Fitting a helical minibinder to an aromatic protein surface

How does a helix cover a surface of flat rings and polar edges? That is the problem posed by this site on an archaeal cyclophilin TM1367-like domain-containing protein, where tryptophan, tyrosine and histidine project from strands beside loops of mostly small residues.

The target sequence is: MTGLRVHVGDEALTAAWVEGAPETRAALDAALPLSGDAHRWGDELYVDVPVAVGPEDASASVPVGAVAYWPAGPALCLFWGPTPASSGQEPRAASPVTLVGRLDDPDALAALDPPGGVSVRVERRD

The starting binder, 66 residues long, is: MEPWEREYLRVAEEAERPGLTLVELFRLARRNYVAMEEAKRAGAPEEIYNAMEALLDELIERIQAA

Co-folded model of the target and the binder:
Amino acid sequence: MTGLRVHVGDEALTAAWVEGAPETRAALDAALPLSGDAHRWGDELYVDVPVAVGPEDASASVPVGAVAYWPAGPALCLFWGPTPASSGQEPRAASPVTLVGRLDDPDALAALDPPGGVSVRVERRD
Amino acid sequence: MEPWEREYLRVAEEAERPGLTLVELFRLARRNYVAMEEAKRAGAPEEIYNAMEALLDELIERIQAA
């Protein structure tokens, strides 16, 4: 099965692609590996990516552990809890994002509590 | 003046510009959020922190309306 390996600093996490958003998933997959210094925004990290696609079933509300593409950035986002845009405990992007994956263990990312500026690298999981 | 307070004041001033795009609004919100985290670590006075929080809420509302 094909999935993602997500490195946040020295921690290696895994994620699975979702079944939706085929154009966005294909564009991101073609651009892998992706890397950069991430920005922290509540319980979200995002990293700029050189991927330009429009929204694809985009929503501001996402599940805990979401891996999502933000067309306005453009950026790849990792969510593990509420952001400044949330009104409760559920993750919420500042503007609509396209869900592309789910972290297998979002609690690991929550426990890491990564700072803004942390290095993020995303690659295909063998 | 603390770097986070200077940053907050710059964001507040820049937020008054007309015609800000969604991305520009989000960048201002993120800068303010980072300054708020720094202010919290520095033990900033509650009055100043509440003002920073009010600005963040305003920027988020503008992003959502854009």
């Amino acid at each position: 099965m094909t999935g993602l390996r997500v490195h946040v600093g020295d921690e290696a996490l895994t994620a699975a692609w979702v079944e939706g958003a085929p154009e966005t998933r294909a564009a991101l997959d073609a651009a892998l590996p992706l890397s950069g210094d991430a920005h922290r925004w509540g319980d979200e990290l995002y990293v700029d990516v050189p991927v330009a696609v429009g929204p694809e079933d985009a929503s501001a509300s996402v599940p805990v552990g979401a891996v999502a593409y933000w067309p306005a950035g453009p950026a790849l986002c990792l969510f593990w809890g509420p952001t400044p845009a949330s009104s409760g405990q559920e993750p919420r992007a500042a503007s609509p994002v396209t869900l592309v994956g789910r972290l297998d263990d979002p609690d690991a990312l929550a426990a890491l509590d990564p700072p803004g500026g942390v290095s993020v690298r995303v690659e295909r999981r063998d | 003046m603390e770097p986070w307070e200077r940053e907050y004041l710059r964001v507040a001033e820049e937020a008054e510009r007309p015609g800000l795009t969604l991305v520009e609004l989000f960048r201002l919100a993120r800068r303010n959020y980072v300054a708020m985290e720094e202010a919290k670590r520095a033990g900033a006075p509650e009055e100043i922190y509440n003002a920073m929080e009010a600005l963040l809420d305003e920027l988020i509302e503008r992003i959502q309306a854009a």

At the outset, the binder's second and third helices lie across target Trp41 and its surroundings. Each variant is made from, and compared with, the best design so far, called the baseline. Every structure and every effect on binding here is a computer's prediction, not a measurement.

How does Phe26→Met, in the binder's second helix, alter recognition of the target? Predicted recognition worsens, so Phe26 stays. Its ring lies against target Trp41, Tyr46, Trp70 and Ala94, whereas methionine reaches only Trp70 and Ala94. A slender, flexible chain probably fills this aromatic hollow less completely.

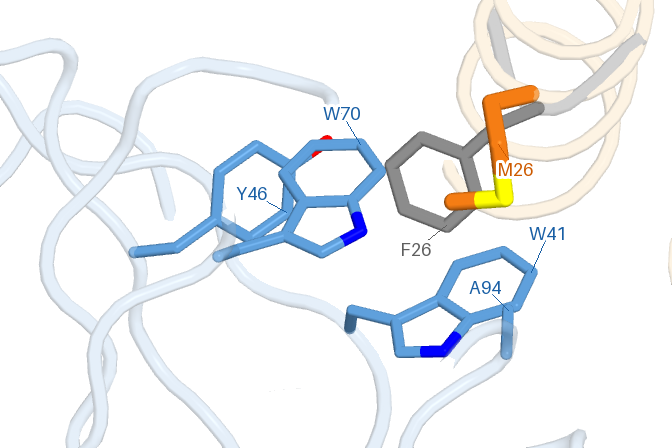
Phe26→Met, with the old side chain in gray, the new in orange, and target Trp41, Tyr46, Trp70 and Ala94 in blue. Each close-up shows one of several predicted models, with close polar atoms joined by dashes; some don't hold up in repeat predictions, and the text doesn't count them.

What verdict would you give Arg30→Glu together with Tyr33→Trp, both in the second helix? Favourable: computed binding rises, and both swaps enter the baseline. Glu30 keeps arginine's contacts with target His39, Trp41 and Tyr46, including the hydrogen bond to Tyr46, and adds a bond to His39. Trp33 gives up tyrosine's hydrogen bond to the target's Gly42 backbone, but covers Arg40 as well as Trp41, Gly42 and Pro84.

Elsewhere, binder Arg27 gains a hydrogen bond to target Tyr46 and a salt bridge to Asp48, while the third helix loses some loop contact. A broader ring and new polar pairings may both help, but neither swap can be credited alone.

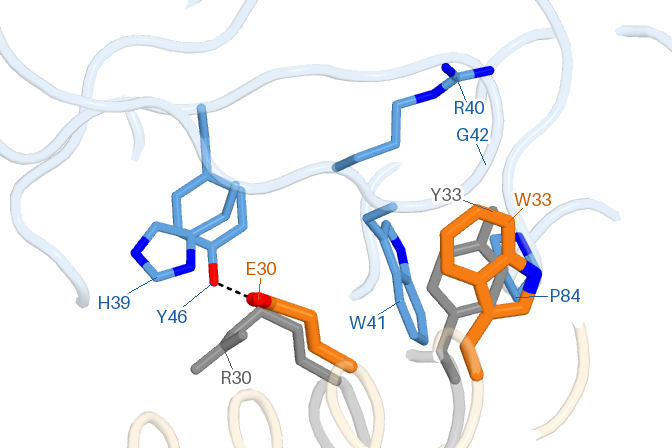
Arg30→Glu and Tyr33→Trp beside target His39, Arg40, Trp41, Gly42, Tyr46 and Pro84.

After Ile63→Val in the third helix, does the binder hold the target more or less avidly? More avidly, the prediction says, and Val63 is carried forward. Both side chains touch target Ala94, but binder Ile60 now regains contact with target Ala85. Trimming a carbon may let the helix settle closer to these loops.

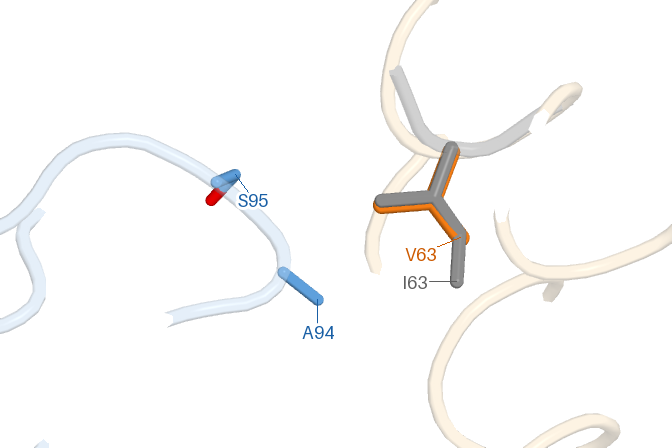
Ile63→Val beside target Ala94 and Ser95.

Should Glu53→Lys, also in the third helix, be avoided? Not necessarily: modelled binding is about the same, and the baseline keeps Glu53. Neither side chain makes lasting contact with the target, which may explain why reversing the charge matters little, although binder Leu22 does pick up target Trp70.

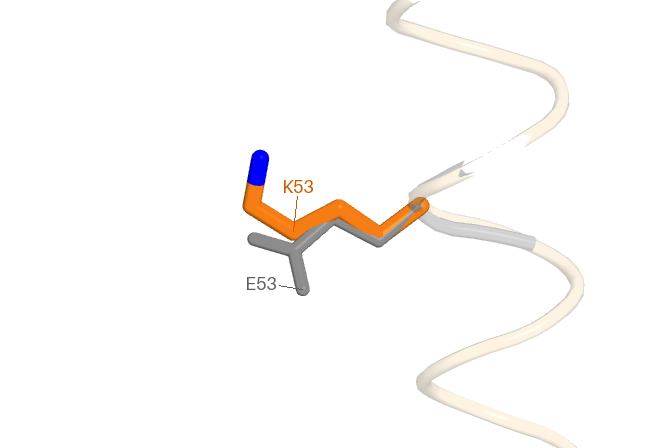
Glu53→Lys, with no target residue near enough to draw.

Should you prioritize Trp4→Tyr, in the first helix, when choosing binders to make? There is no particular reason to, since expected binding hardly moves, and Trp4 remains. Both rings sit away from the interface.

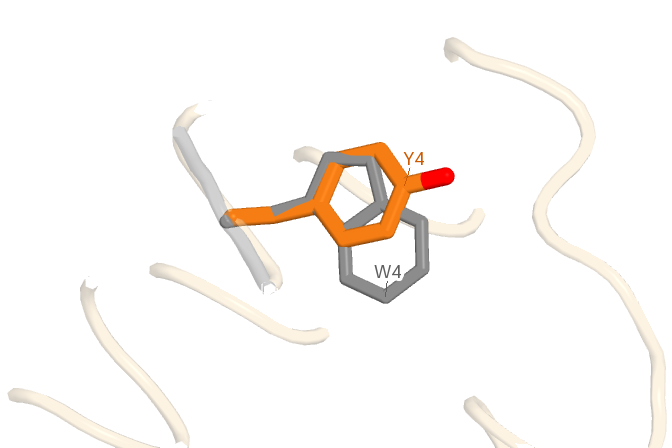
Trp4→Tyr, with no target residue in drawing range.

After Leu22→Phe, at the start of the second helix, how well does this binder bind? Less well, by prediction, so the swap is dropped. Leucine touches target Ser95, and phenylalanine adds Trp70, Ala72 and Ala94. Yet binder Val23, Ile60 and Val63 lose their respective partners, target Ala72, Ala85 and Ala94. The ring seems to win its contacts at its neighbours' expense.

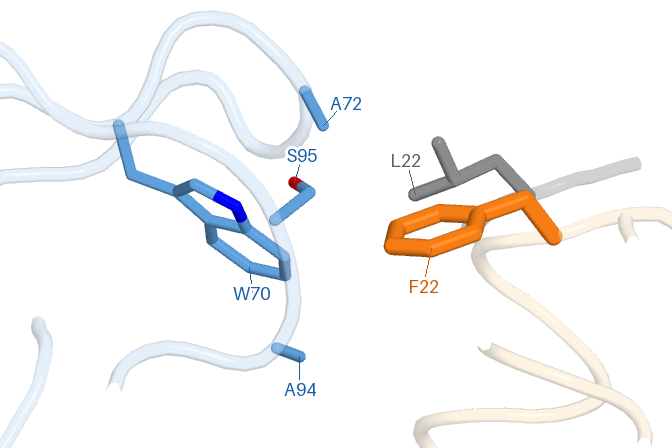
Leu22→Phe among target Trp70, Ala72, Ala94 and Ser95.

What does Trp33→Arg do to the way the binder recognises the target? Modelled recognition becomes far worse, and Trp33 stays. Where tryptophan spreads over target Arg40, Trp41, Gly42 and Pro84, arginine only grazes Trp41 and Pro84. Binder Glu30 also loses its bond to target His39, and binder Leu56 leaves target Trp41. A flexible, charged chain appears to be a poor substitute for a broad ring.

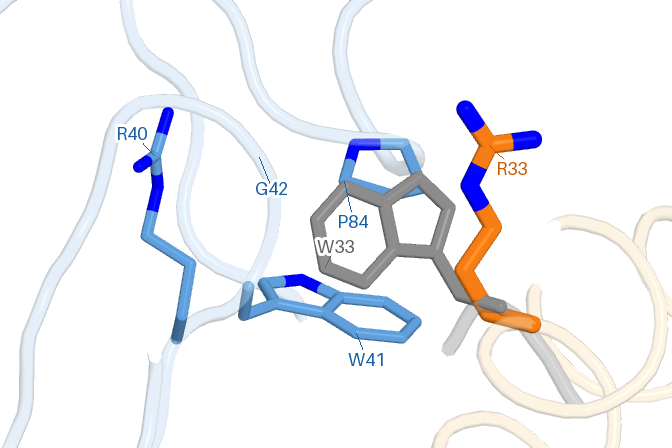
Trp33→Arg beside target Arg40, Trp41, Gly42 and Pro84.

How would you judge Leu22→Pro? Unfavourably, as predicted binding goes down, and the baseline stands. Leucine's contact with target Ser95 disappears, and proline finds no steady replacement. Because its side chain curls back onto the backbone, it probably lacks the reach.

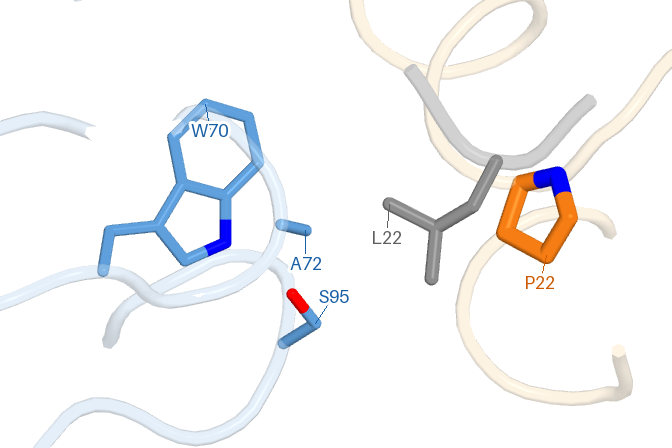
Leu22→Pro near target Trp70, Ala72 and Ser95.

With Arg27→Glu in the second helix, is binding more or less avid? Far less avid, as computed, so Arg27 is retained. Its hydrogen bond to target Tyr46 vanishes, glutamate finds no stable partner, and the binder shifts position. New hydrogen bonds form to target Trp41 and Gly42, but binder Leu22, Val23 and Ala29 leave their former partners. Repulsion from target Asp48, which arginine pairs with in an earlier variant, is a plausible cause.

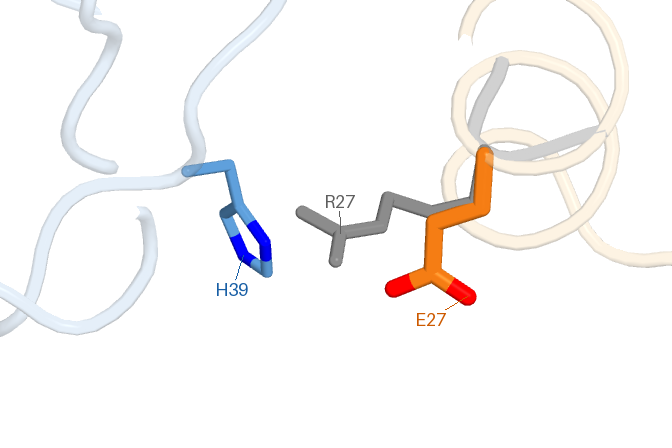
Arg27→Glu near target His39, with the old binder laid onto the new pose.

Is Val23→Leu, early in the second helix, a swap to avoid? Not especially: it is predicted to be neutral, and Val23 stays. Valine rests on target Ala72, while leucine meets Trp70 instead, apparently an even trade of nonpolar contact.

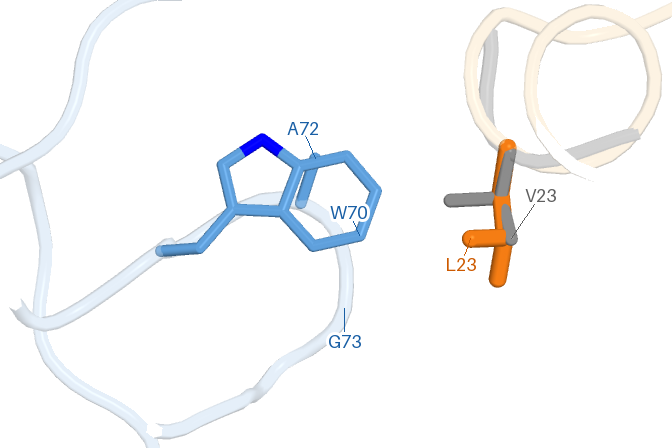
Val23→Leu beside target Trp70, Ala72 and Gly73.

Does a variant combining Ala29→Gly and Glu30→Leu in the second helix deserve priority? Not particularly; computed binding is about level, and neither swap is kept. Glycine only brushes target Trp41, where alanine sits against it. Leucine still covers target His39, Trp41 and Tyr46 without glutamate's hydrogen bonds, and binder Arg27 also loses its bond to Tyr46. Nonpolar contact may compensate, though the effects of the paired swaps cannot be separated.

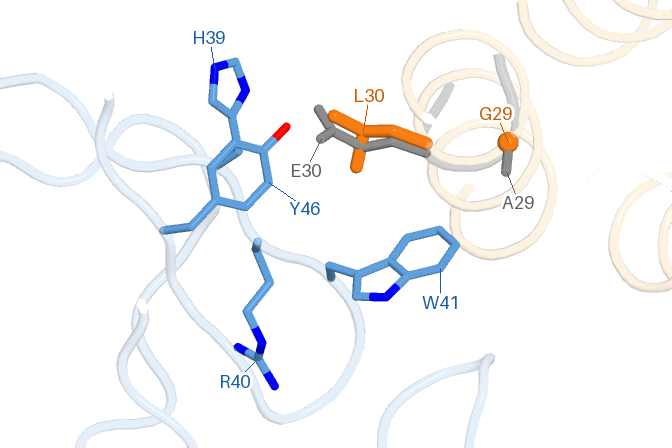
Ala29→Gly and Glu30→Leu beside target His39, Arg40, Trp41 and Tyr46.

How well does the binder bind after Glu30→Ser? It is expected to bind less well, so Glu30 remains. Serine preserves the hydrogen bond and contact with target Tyr46 but falls short of His39 and Trp41. Binder Ile60 also loses target Ala85, and binder Leu22 moves from target Ser95 to Trp70. Set beside the leucine variant, this suggests that reach matters at position 30.

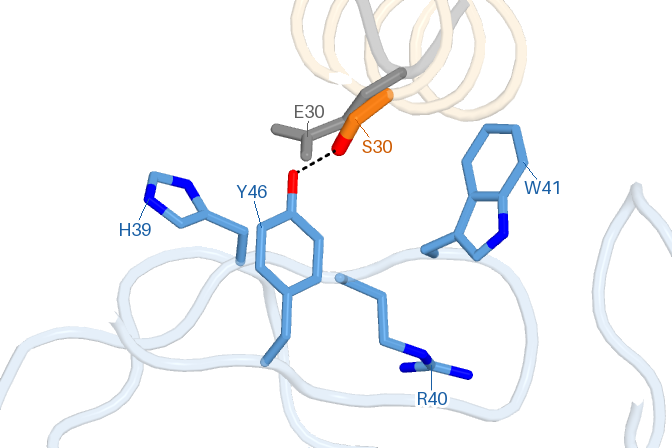
Glu30→Ser near target His39, Arg40, Trp41 and Tyr46.

How does Trp33→Asn change recognition? It worsens greatly in the model, and the baseline is unchanged. Asparagine touches target Trp41 but gives up Arg40, Gly42 and Pro84. A small polar amide presumably cannot span the patch that tryptophan covers.

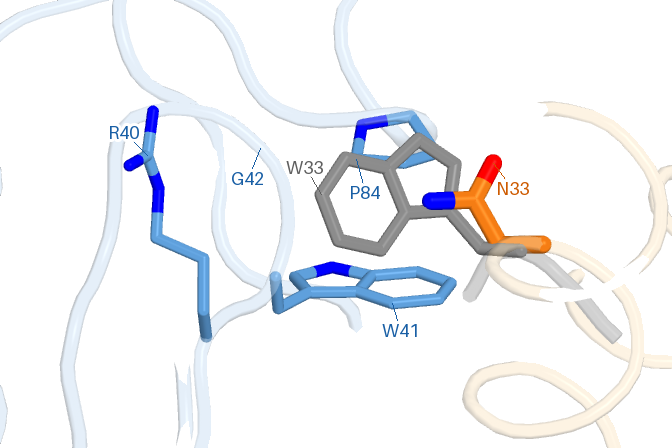
Trp33→Asn with target Arg40, Trp41, Gly42 and Pro84.

What is your verdict on Trp33→Glu? Strongly unfavourable: predicted binding falls steeply, and tryptophan again stays. Glutamate retains target Trp41 and Pro84 but loses Arg40 and Gly42, while binder Glu30 no longer lies snugly against target Tyr46. A negative charge near target Arg40 does not seem to make up for the missing ring.

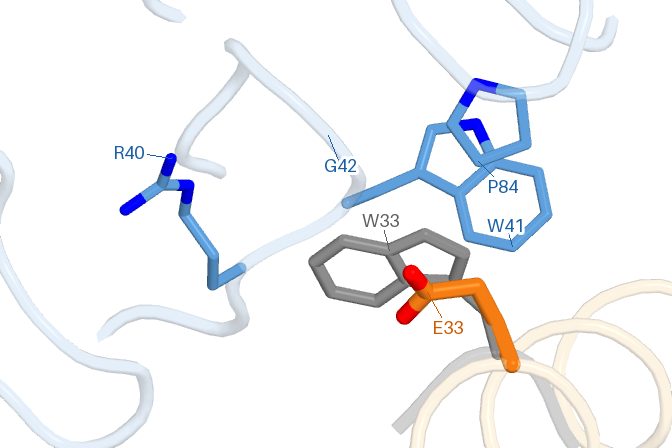
Trp33→Glu near target Arg40, Trp41, Gly42 and Pro84.

Does Ile60→Met, in the third helix, make the binder more or less avid? Less avid, according to the prediction, so Ile60 is kept. Both residues meet target Trp41, but methionine exchanges Pro84 and Ala85 for Ala94. Isoleucine's compact, branched shape probably suits the Pro84 loop better.

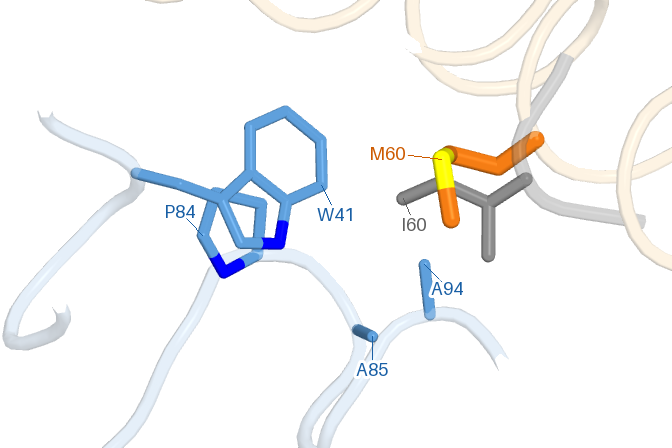
Ile60→Met among target Trp41, Pro84, Ala85 and Ala94.

Should Ala29→Leu be avoided? Yes, modelled binding drops sharply, and Ala29 stays. Either residue contacts target Trp41, but with leucine, binder Glu30 loses its close fit against target Tyr46, and binder Leu22 leaves target Ser95 to replace Val23 against target Ala72. Since glycine is tolerated in a paired swap, the likely trouble is extra bulk wedging the helix out of place.

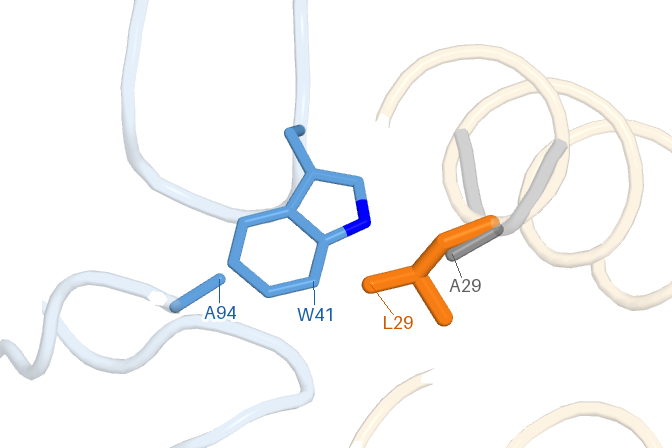
Ala29→Leu beside target Trp41 and Ala94.

Would you prioritize Phe26→Trp combined with Glu30→Leu? No, predicted binding is far weaker, and neither is adopted. Trp26 keeps phenylalanine's partners and adds a hydrogen bond to target Tyr46. Leu30 touches only target His39 and Trp41, without glutamate's bonds, and binder Leu22, Val23 and Arg27 lose their contacts with target Ser95, Ala72 and Tyr46. Leu30 is tolerated alongside Gly29, so crowding by the larger ring is a reasonable suspicion, but Trp26 is never tested alone.

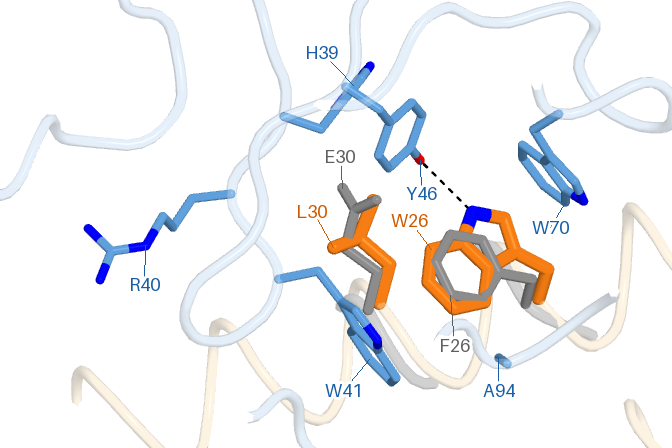
Phe26→Trp and Glu30→Leu among target His39, Arg40, Trp41, Tyr46, Trp70 and Ala94.

The best design overall carries Arg30→Glu, Tyr33→Trp and Ile63→Val. It is predicted to bind far better than the starting binder, with a confidently modelled interface.

Its sequence is: MEPWEREYLRVAEEAERPGLTLVELFRLAERNWVAMEEAKRAGAPEEIYNAMEALLDELIERVQAA

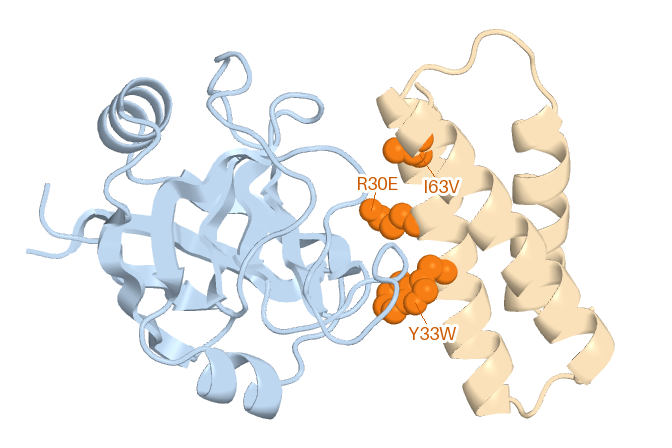
The final complex, with the target in pale blue, the binder in pale orange and the changed side chains as orange spheres.

What, then, does this target want? The predictions favour a second helix that fits closely around target Trp41 and Tyr46. That means phenylalanine at binder position 26 for the aromatic hollow, a small residue such as alanine at 29, and tryptophan at 33 to span target Arg40, Trp41, Gly42 and Pro84. They favour arginine at 27 and, at 30, a side chain that reaches target His39, Trp41 and Tyr46, as glutamate does while also forming hydrogen bonds.

Around this centre, they favour moderate aliphatic side chains on the binder: Leu22, valine or leucine at 23, Ile60 and Val63, with Leu56 also touching target Trp41. They argue against replacing the ring at 33 with a polar chain, placing an acid at 27, shortening 30 to serine, using methionine at 26 or 60, and putting proline at 22. Extra bulk at 22 or 29 is also disfavoured, because a side chain's own contacts appear to be worth little if its neighbours lose theirs.